# Antibody Fv design against the CS domain of cytochrome b5 reductase 4

The target was the CS domain of cytochrome b5 reductase 4 from Xenopus tropicalis. Its binding site spanned several strands, neighboring loops and a short helical turn, with exposed aromatic rings set among lysines and acidic residues.

Target sequence: ESHPWYDWFQTESLVTVAVYTKMKNVCSELVIVDHLENVLRGEIIIGDYSYLLHSELSHPVQKDIEVKVSATAGKIEIKMKKKEPVSWKSLG

Starting Fv: VH: QVQLQESGAGLVKPSETLSLTCGVAGGSISNHNLSWIRQPPGKGLEWIGEIEDYGITFYNPSLKSRVTISVDTSKSQFSLKLSSVTAADTAVYYCARGSDDGENDDILGYWGQGTLVTVSS VL: DIQMTQSPSILSASVGDRVTITCRASQSIYLLLAWYQQKPGKAPTLVIYDVDNLASGVPSRFSGTESGTEFTLTISSLQPDDFATYYCQQIFSKSKTFGQGTKLEIK

All structures and binding effects described here were predicted by computation, and none was measured. Binder residues are marked HC (heavy chain) or LC (light chain), and unmarked residues are the target's. Numbering is sequential along each chain.

In the starting model, LC Tyr30, LC Leu32 and LC Phe92 gathered around target Tyr20, while binder carboxylates paired with Lys22, Lys24, Lys75 and Lys79. Each mutant was made from, and compared with, the best design so far, called the template.

## 1. HC Gly102→His, LC Lys94→Arg

HC Gly102→His with LC Lys94→Arg left the modelled interaction about as strong as before. The glycine's backbone had hydrogen-bonded to target Thr72, whereas histidine found no steady partner. Arginine kept the salt bridge to Asp7 and exchanged packing against Phe9 for a hydrogen bond to the Trp8 backbone. Gains and losses may have cancelled, and neither replacement was kept.

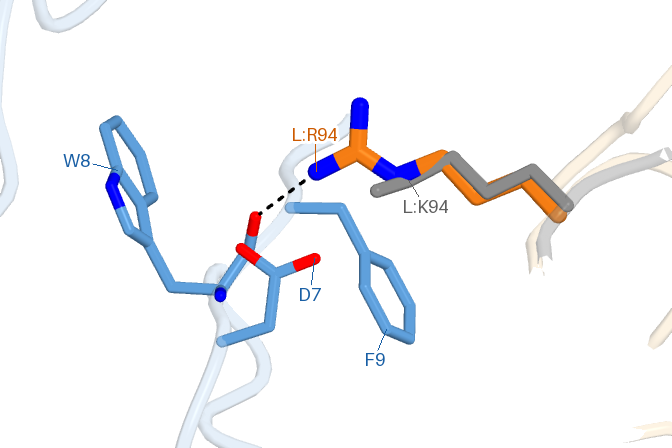
LC Lys94→Arg beside target Asp7, Trp8 and Phe9, with the old side chain gray, the new one orange and target residues blue. These views use one predicted model apiece and draw its polar contacts as dashes; only those that persist from model to model count as bonds in the text.

## 2. HC Glu52→Arg

HC Glu52→Arg was computed to be favorable. This CDR-H2 glutamate had made no steady contact, but arginine formed a salt bridge with target Glu77. The new pairing probably outweighed the cost of placing a positive charge near Lys75. Elsewhere, HC Asn104 settled against Ala73 and LC Leu32 lost touch with Lys75. The mutant became the template.

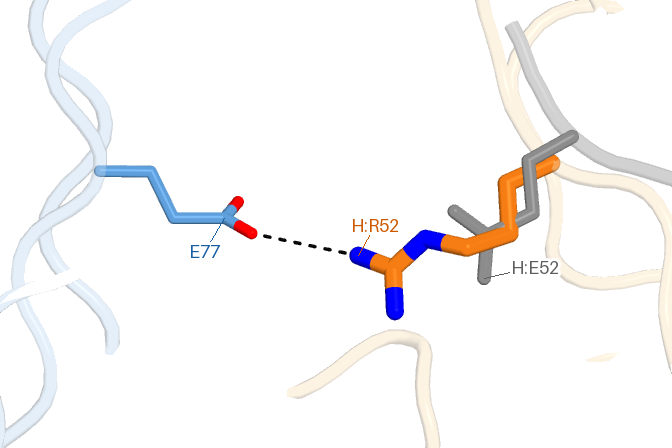
HC Glu52→Arg with target Glu77.

## 3. LC Tyr30→Gln, LC Phe92→Met

With LC Tyr30→Gln and LC Phe92→Met, the modelled interaction got weaker. The CDR-L1 tyrosine had covered target Trp5, Tyr20, Thr21 and Lys22, while glutamine reached only Tyr20 and Lys22. Methionine preserved the CDR-L3 packing against Trp5 and Tyr20. Losing the broad tyrosine ring was therefore the likelier cause, although it was not tested alone. The template stood.

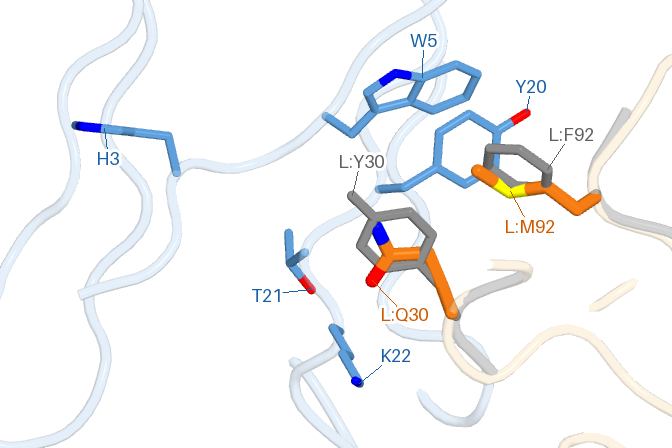
LC Tyr30→Gln and LC Phe92→Met among target His3, Trp5, Tyr20, Thr21 and Lys22.

## 4. HC Asp105→Gln, LC Asp52→Trp, LC Lys94→His

Together, HC Asp105→Gln, LC Asp52→Trp and LC Lys94→His were predicted to be severely damaging. In the template, LC Asp52 had paired with target Lys24 and LC Lys94 with Asp7, while HC Asp105 only grazed Lys68. Removing those salt bridges plausibly mattered, but the mutant could not be placed reliably enough to read its contacts. It was discarded.

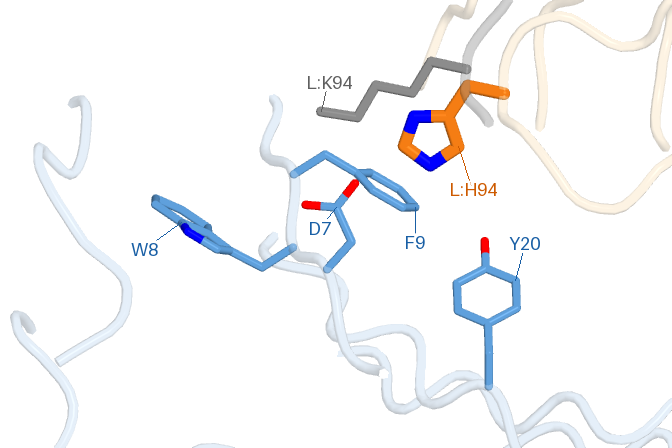
LC Lys94→His with target Asp7, Trp8, Phe9 and Tyr20.

## 5. LC Leu32→Gln, LC Lys94→Arg

LC Leu32→Gln with LC Lys94→Arg made the Fv more likely to bind, by the model. Leucine had rested against target Tyr20 and Ala73. Glutamine stayed against Tyr20 and hydrogen-bonded to the Ala73 backbone, which a hydrocarbon side chain cannot do. Arginine again held Asp7 and bonded to the Trp8 backbone. This comparison did not separate their contributions, and both entered the template.

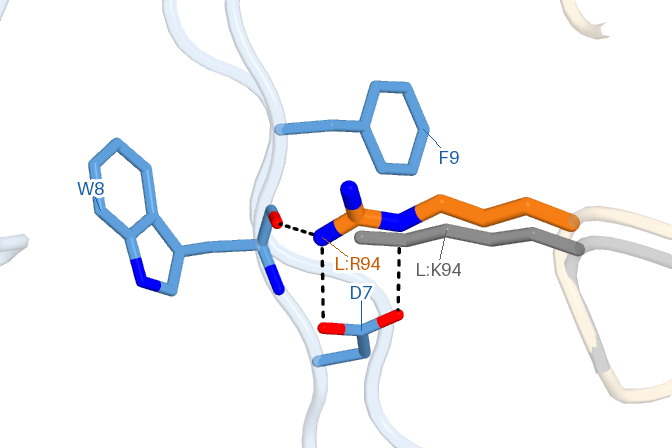
LC Lys94→Arg near target Asp7, Trp8 and Phe9.

## 6. LC Leu31→Arg, LC Gln32→Leu, LC Phe92→Trp

The mutant carrying LC Leu31→Arg, LC Gln32→Leu and LC Phe92→Trp was computed to be highly unfavorable, and was dropped. LC Leu31 had lain against target Lys22, Lys24 and Ala73, so arginine may have been repelled there. Leucine could not supply glutamine's bond to Ala73, and tryptophan might have crowded Trp5 and Tyr20. No dependable bound structure emerged to test these ideas.

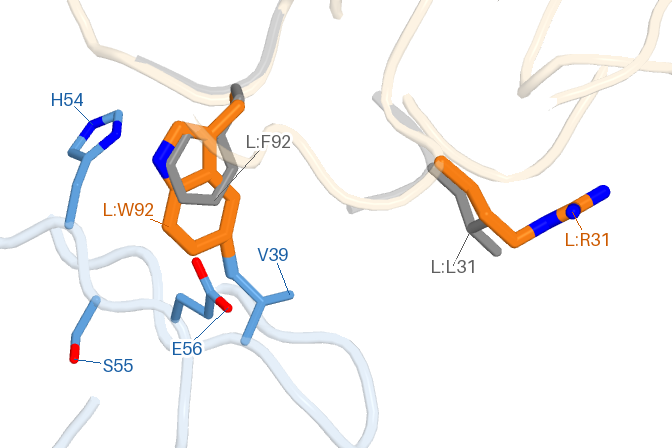
LC Phe92→Trp and LC Leu31→Arg with target Val39, His54, Ser55 and Glu56, the old binder laid onto the new pose.

## 7. HC Asp53→Glu, HC Glu103→Gly, HC Ile107→Val

HC Asp53→Glu, HC Glu103→Gly and HC Ile107→Val were jointly predicted to be advantageous. The longer CDR-H2 acid kept the salt bridge to target Lys79 and remained near Glu66. In CDR-H3, glutamate had only brushed Lys68 and Ser70, whereas glycine made a backbone hydrogen bond to Ser70, perhaps because the loop could bend more freely. Neither residue at HC position 107 made steady contact. All three were carried forward, with no way to apportion credit.

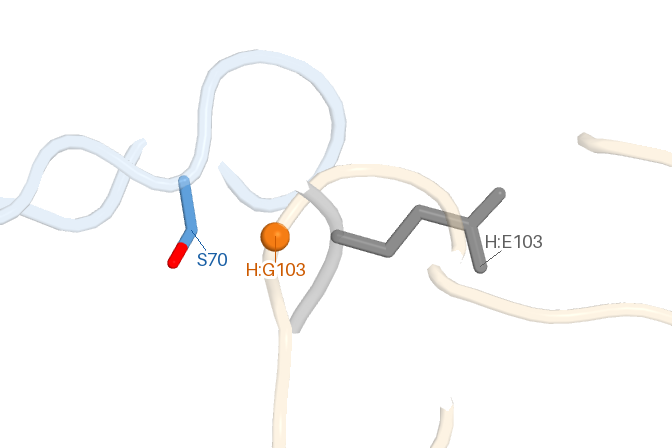
HC Glu103→Gly beside target Ser70.

## 8. HC Glu53→Asn, LC Leu31→Trp

After HC Glu53→Asn and LC Leu31→Trp, the modelled interaction got much weaker. Asparagine removed the charge that had paired with target Lys79, and tryptophan may have been too large for leucine's place against Lys22, Lys24 and Ala73. The mutant's placement was too uncertain to distinguish these causes. The template was retained.

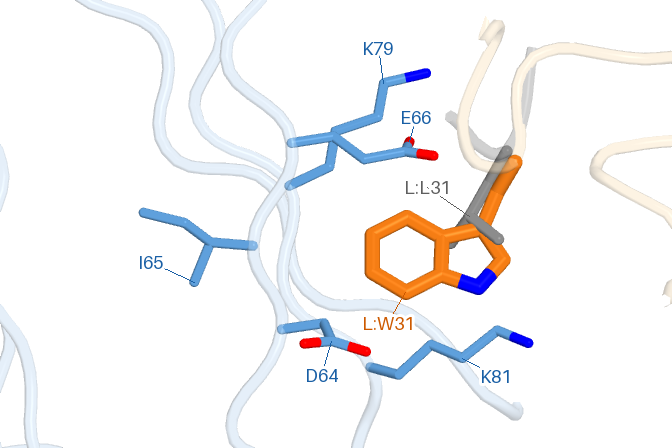
LC Leu31→Trp with target Asp64, Ile65, Glu66, Lys79 and Lys81, the old binder overlaid on the new pose.

## 9. HC Tyr54→Asn, LC Asp50→His, LC Phe92→Met

The combination of HC Tyr54→Asn, LC Asp50→His and LC Phe92→Met was predicted to be tolerated, without clear gain. Asparagine still touched target Leu14 but lost tyrosine's hydrogen bond to Glu66. Histidine kept the bond to Thr72, lost that to Ala73 and added a backbone bond to Lys24. Methionine again lay against Trp5 and Tyr20. New contacts from HC Ile56 and LC Ser93 may have offset the loss of the Glu77 salt bridge and the Ser70 bond. None was adopted.

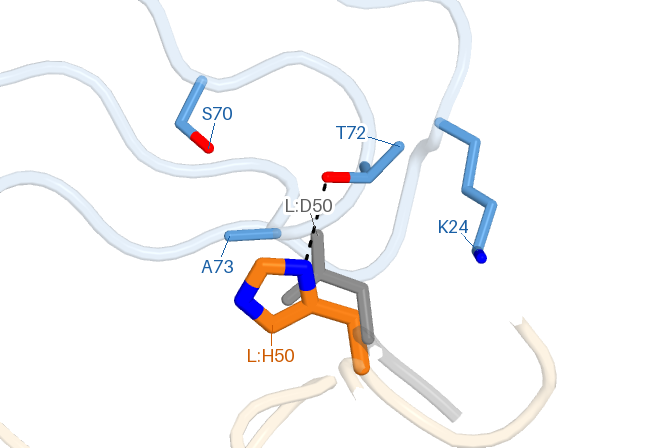
LC Asp50→His among target Lys24, Ser70, Thr72 and Ala73.

## 10. HC Ile29→Val, HC Asn33→His

HC Ile29→Val with HC Asn33→His made the modelled interaction slightly stronger. Neither CDR-H1 position touched the target steadily before or after, so direct contacts did not explain the gain. An indirect effect on CDR-H2 was possible: HC Glu53 now packed against Lys79 and lay near Glu77 instead of Glu66, while HC Arg52 approached Lys79. Both replacements joined the template.

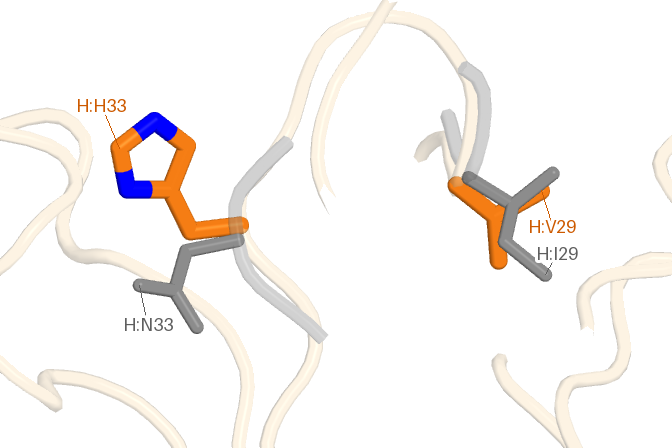
HC Asn33→His and HC Ile29→Val, with no target residue close enough to draw.

## 11. HC Glu53→Tyr, HC Asn104→Tyr

HC Glu53→Tyr and HC Asn104→Tyr left the Fv far less likely to bind, by the model. Glutamate had paired with target Lys79, and asparagine had touched Ala73 while hydrogen-bonding to Lys75. Bulky, uncharged rings probably suited these polar contacts poorly, though no trustworthy complex was obtained. The mutant was set aside.

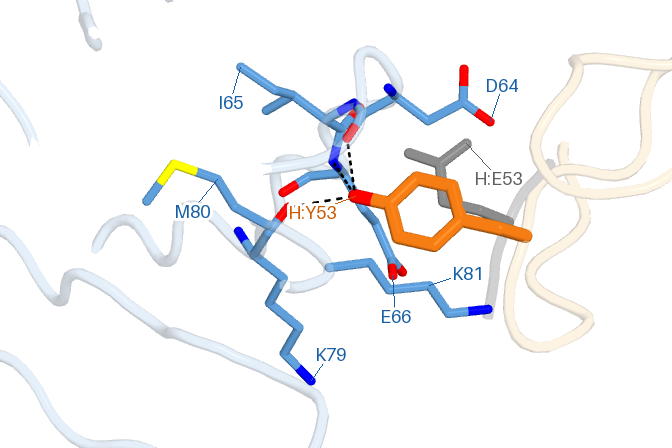
HC Glu53→Tyr with target Asp64 to Glu66 and Lys79 to Lys81, the old binder superimposed on the new pose.

## 12. HC Asn104→Glu

On its own, HC Asn104→Glu was computed to be unfavorable. An acid near target Lys75 might seem attractive, but no salt bridge formed. Glutamate lost asparagine's bond to that lysine and only skimmed Ser70, Thr72 and Ala73. Hydrogen bonds from HC Gly103, LC Asp50 and LC Phe92 also disappeared, suggesting that the longer, charged side chain disturbed the wider fit. The template kept asparagine.

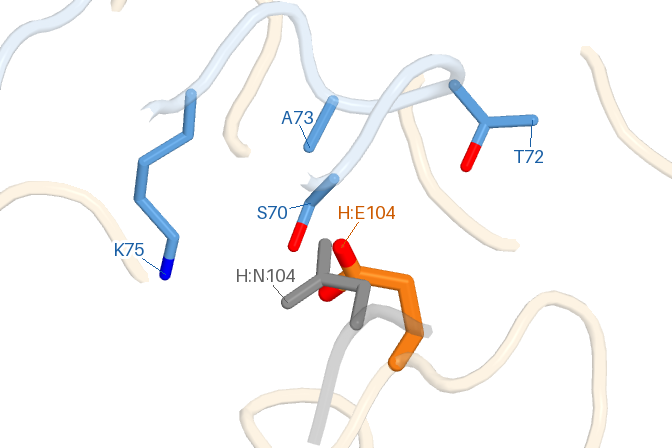
HC Asn104→Glu with target Ser70, Thr72, Ala73 and Lys75.

## 13. LC Gln32→Leu

The reversion LC Gln32→Leu weakened the modelled interaction. Leucine packed against target Tyr20 and Ala73 but gave up the hydrogen bond to the Ala73 backbone. HC contacts with Thr11, Ser70 and Ala73 were lost too. This isolated glutamine's contribution and suggested that its amide helped seat the whole Fv. Glutamine stayed.

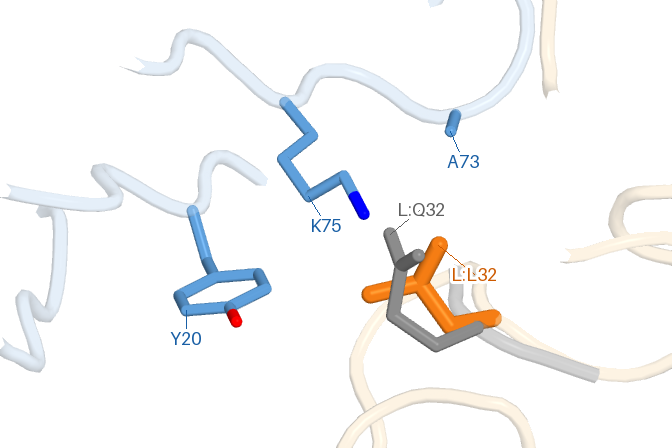
LC Gln32→Leu beside target Tyr20, Ala73 and Lys75.

## 14. HC Gly102→Asp, LC Phe92→Val

HC Gly102→Asp with LC Phe92→Val was computed to be roughly neutral. Aspartate, like glycine, made only glancing contact with target Thr72. Valine preserved the packing against Trp5 and Tyr20 and the backbone bond to Tyr20, so a ring appeared dispensable there. CDR-H3 lost polar contacts with Lys68, Ser70 and Lys75, perhaps balanced by new packing elsewhere against Phe9, Leu14 and Glu66. The template was unchanged.

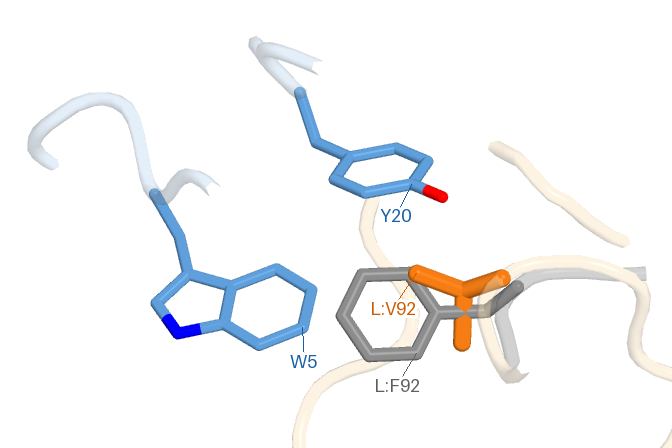
LC Phe92→Val with target Trp5 and Tyr20.

## 15. HC Glu53→Tyr, LC Tyr30→Trp, LC Leu31→Trp

Combining HC Glu53→Tyr, LC Tyr30→Trp and LC Leu31→Trp was predicted to be very damaging. The first replacement removed the acid paired with target Lys79. The others enlarged adjacent CDR-L1 residues that had fitted against Trp5, Tyr20, Lys22 and their neighbors. Lost charge pairing and crowding were both plausible, but the model settled on no reliable arrangement. None was kept.

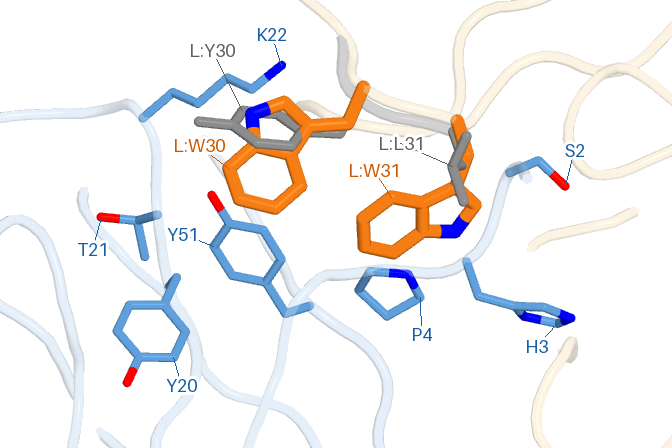
LC Tyr30→Trp and LC Leu31→Trp with target Ser2 to Pro4, Tyr20 to Lys22 and Tyr51, the old binder laid onto the new pose.

## The best design

Mutant 10 was the best overall. It carried HC Ile29→Val, HC Asn33→His, HC Glu52→Arg, HC Asp53→Glu, HC Glu103→Gly, HC Ile107→Val, LC Leu32→Gln and LC Lys94→Arg. Its modelled interaction was far stronger than the starting Fv's, and its interface was predicted with moderate confidence.

Final Fv: VH: QVQLQESGAGLVKPSETLSLTCGVAGGSVSNHHLSWIRQPPGKGLEWIGEIREYGITFYNPSLKSRVTISVDTSKSQFSLKLSSVTAADTAVYYCARGSDDGGNDDVLGYWGQGTLVTVSS VL: DIQMTQSPSILSASVGDRVTITCRASQSIYLQLAWYQQKPGKAPTLVIYDVDNLASGVPSRFSGTESGTEFTLTISSLQPDDFATYYCQQIFSRSKTFGQGTKLEIK

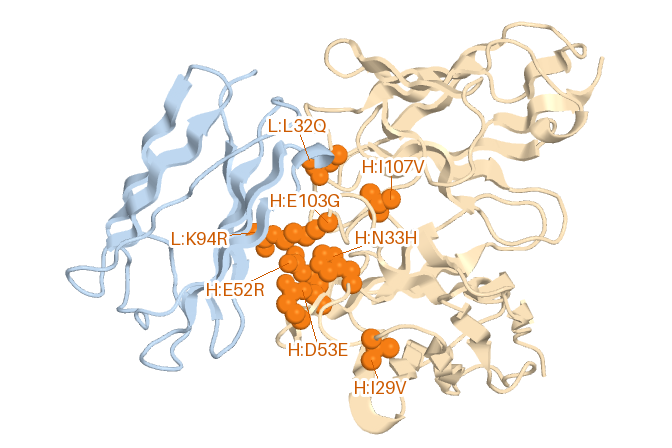
The final complex, with the target pale blue, the binder pale orange and side chains that differ from the start as orange spheres.

## What the predictions favored

Around target Trp5, Tyr20 and Ala73, the predictions favored LC Tyr30 for broad packing, LC Leu31 for its moderate size and LC Gln32 for its hydrogen bond. Around Lys75, Glu77 and Lys79, they favored a compact amide at HC Asn104, a positive charge at HC Arg52 and an acid at HC position 53. Single replacements supported HC Arg52, HC Asn104 and LC Gln32, while the other preferences were inferred from combinations.

The best model also paired HC Asp105 with Lys68, HC Asp106 with Lys75, LC Asp52 with Lys24, LC Glu66 with Lys22 and LC Arg94 with Asp7, and bonded HC Gly103 to Ser70. LC position 92 appeared more permissive, holding methionine or valine in neutral mutants.

The predictions argued against glutamate at HC position 104, leucine at LC position 32, and combinations that removed salt bridges or enlarged LC Leu31. Every mutant with a large predicted loss had gained a tryptophan or tyrosine at an existing contact, though always alongside other replacements.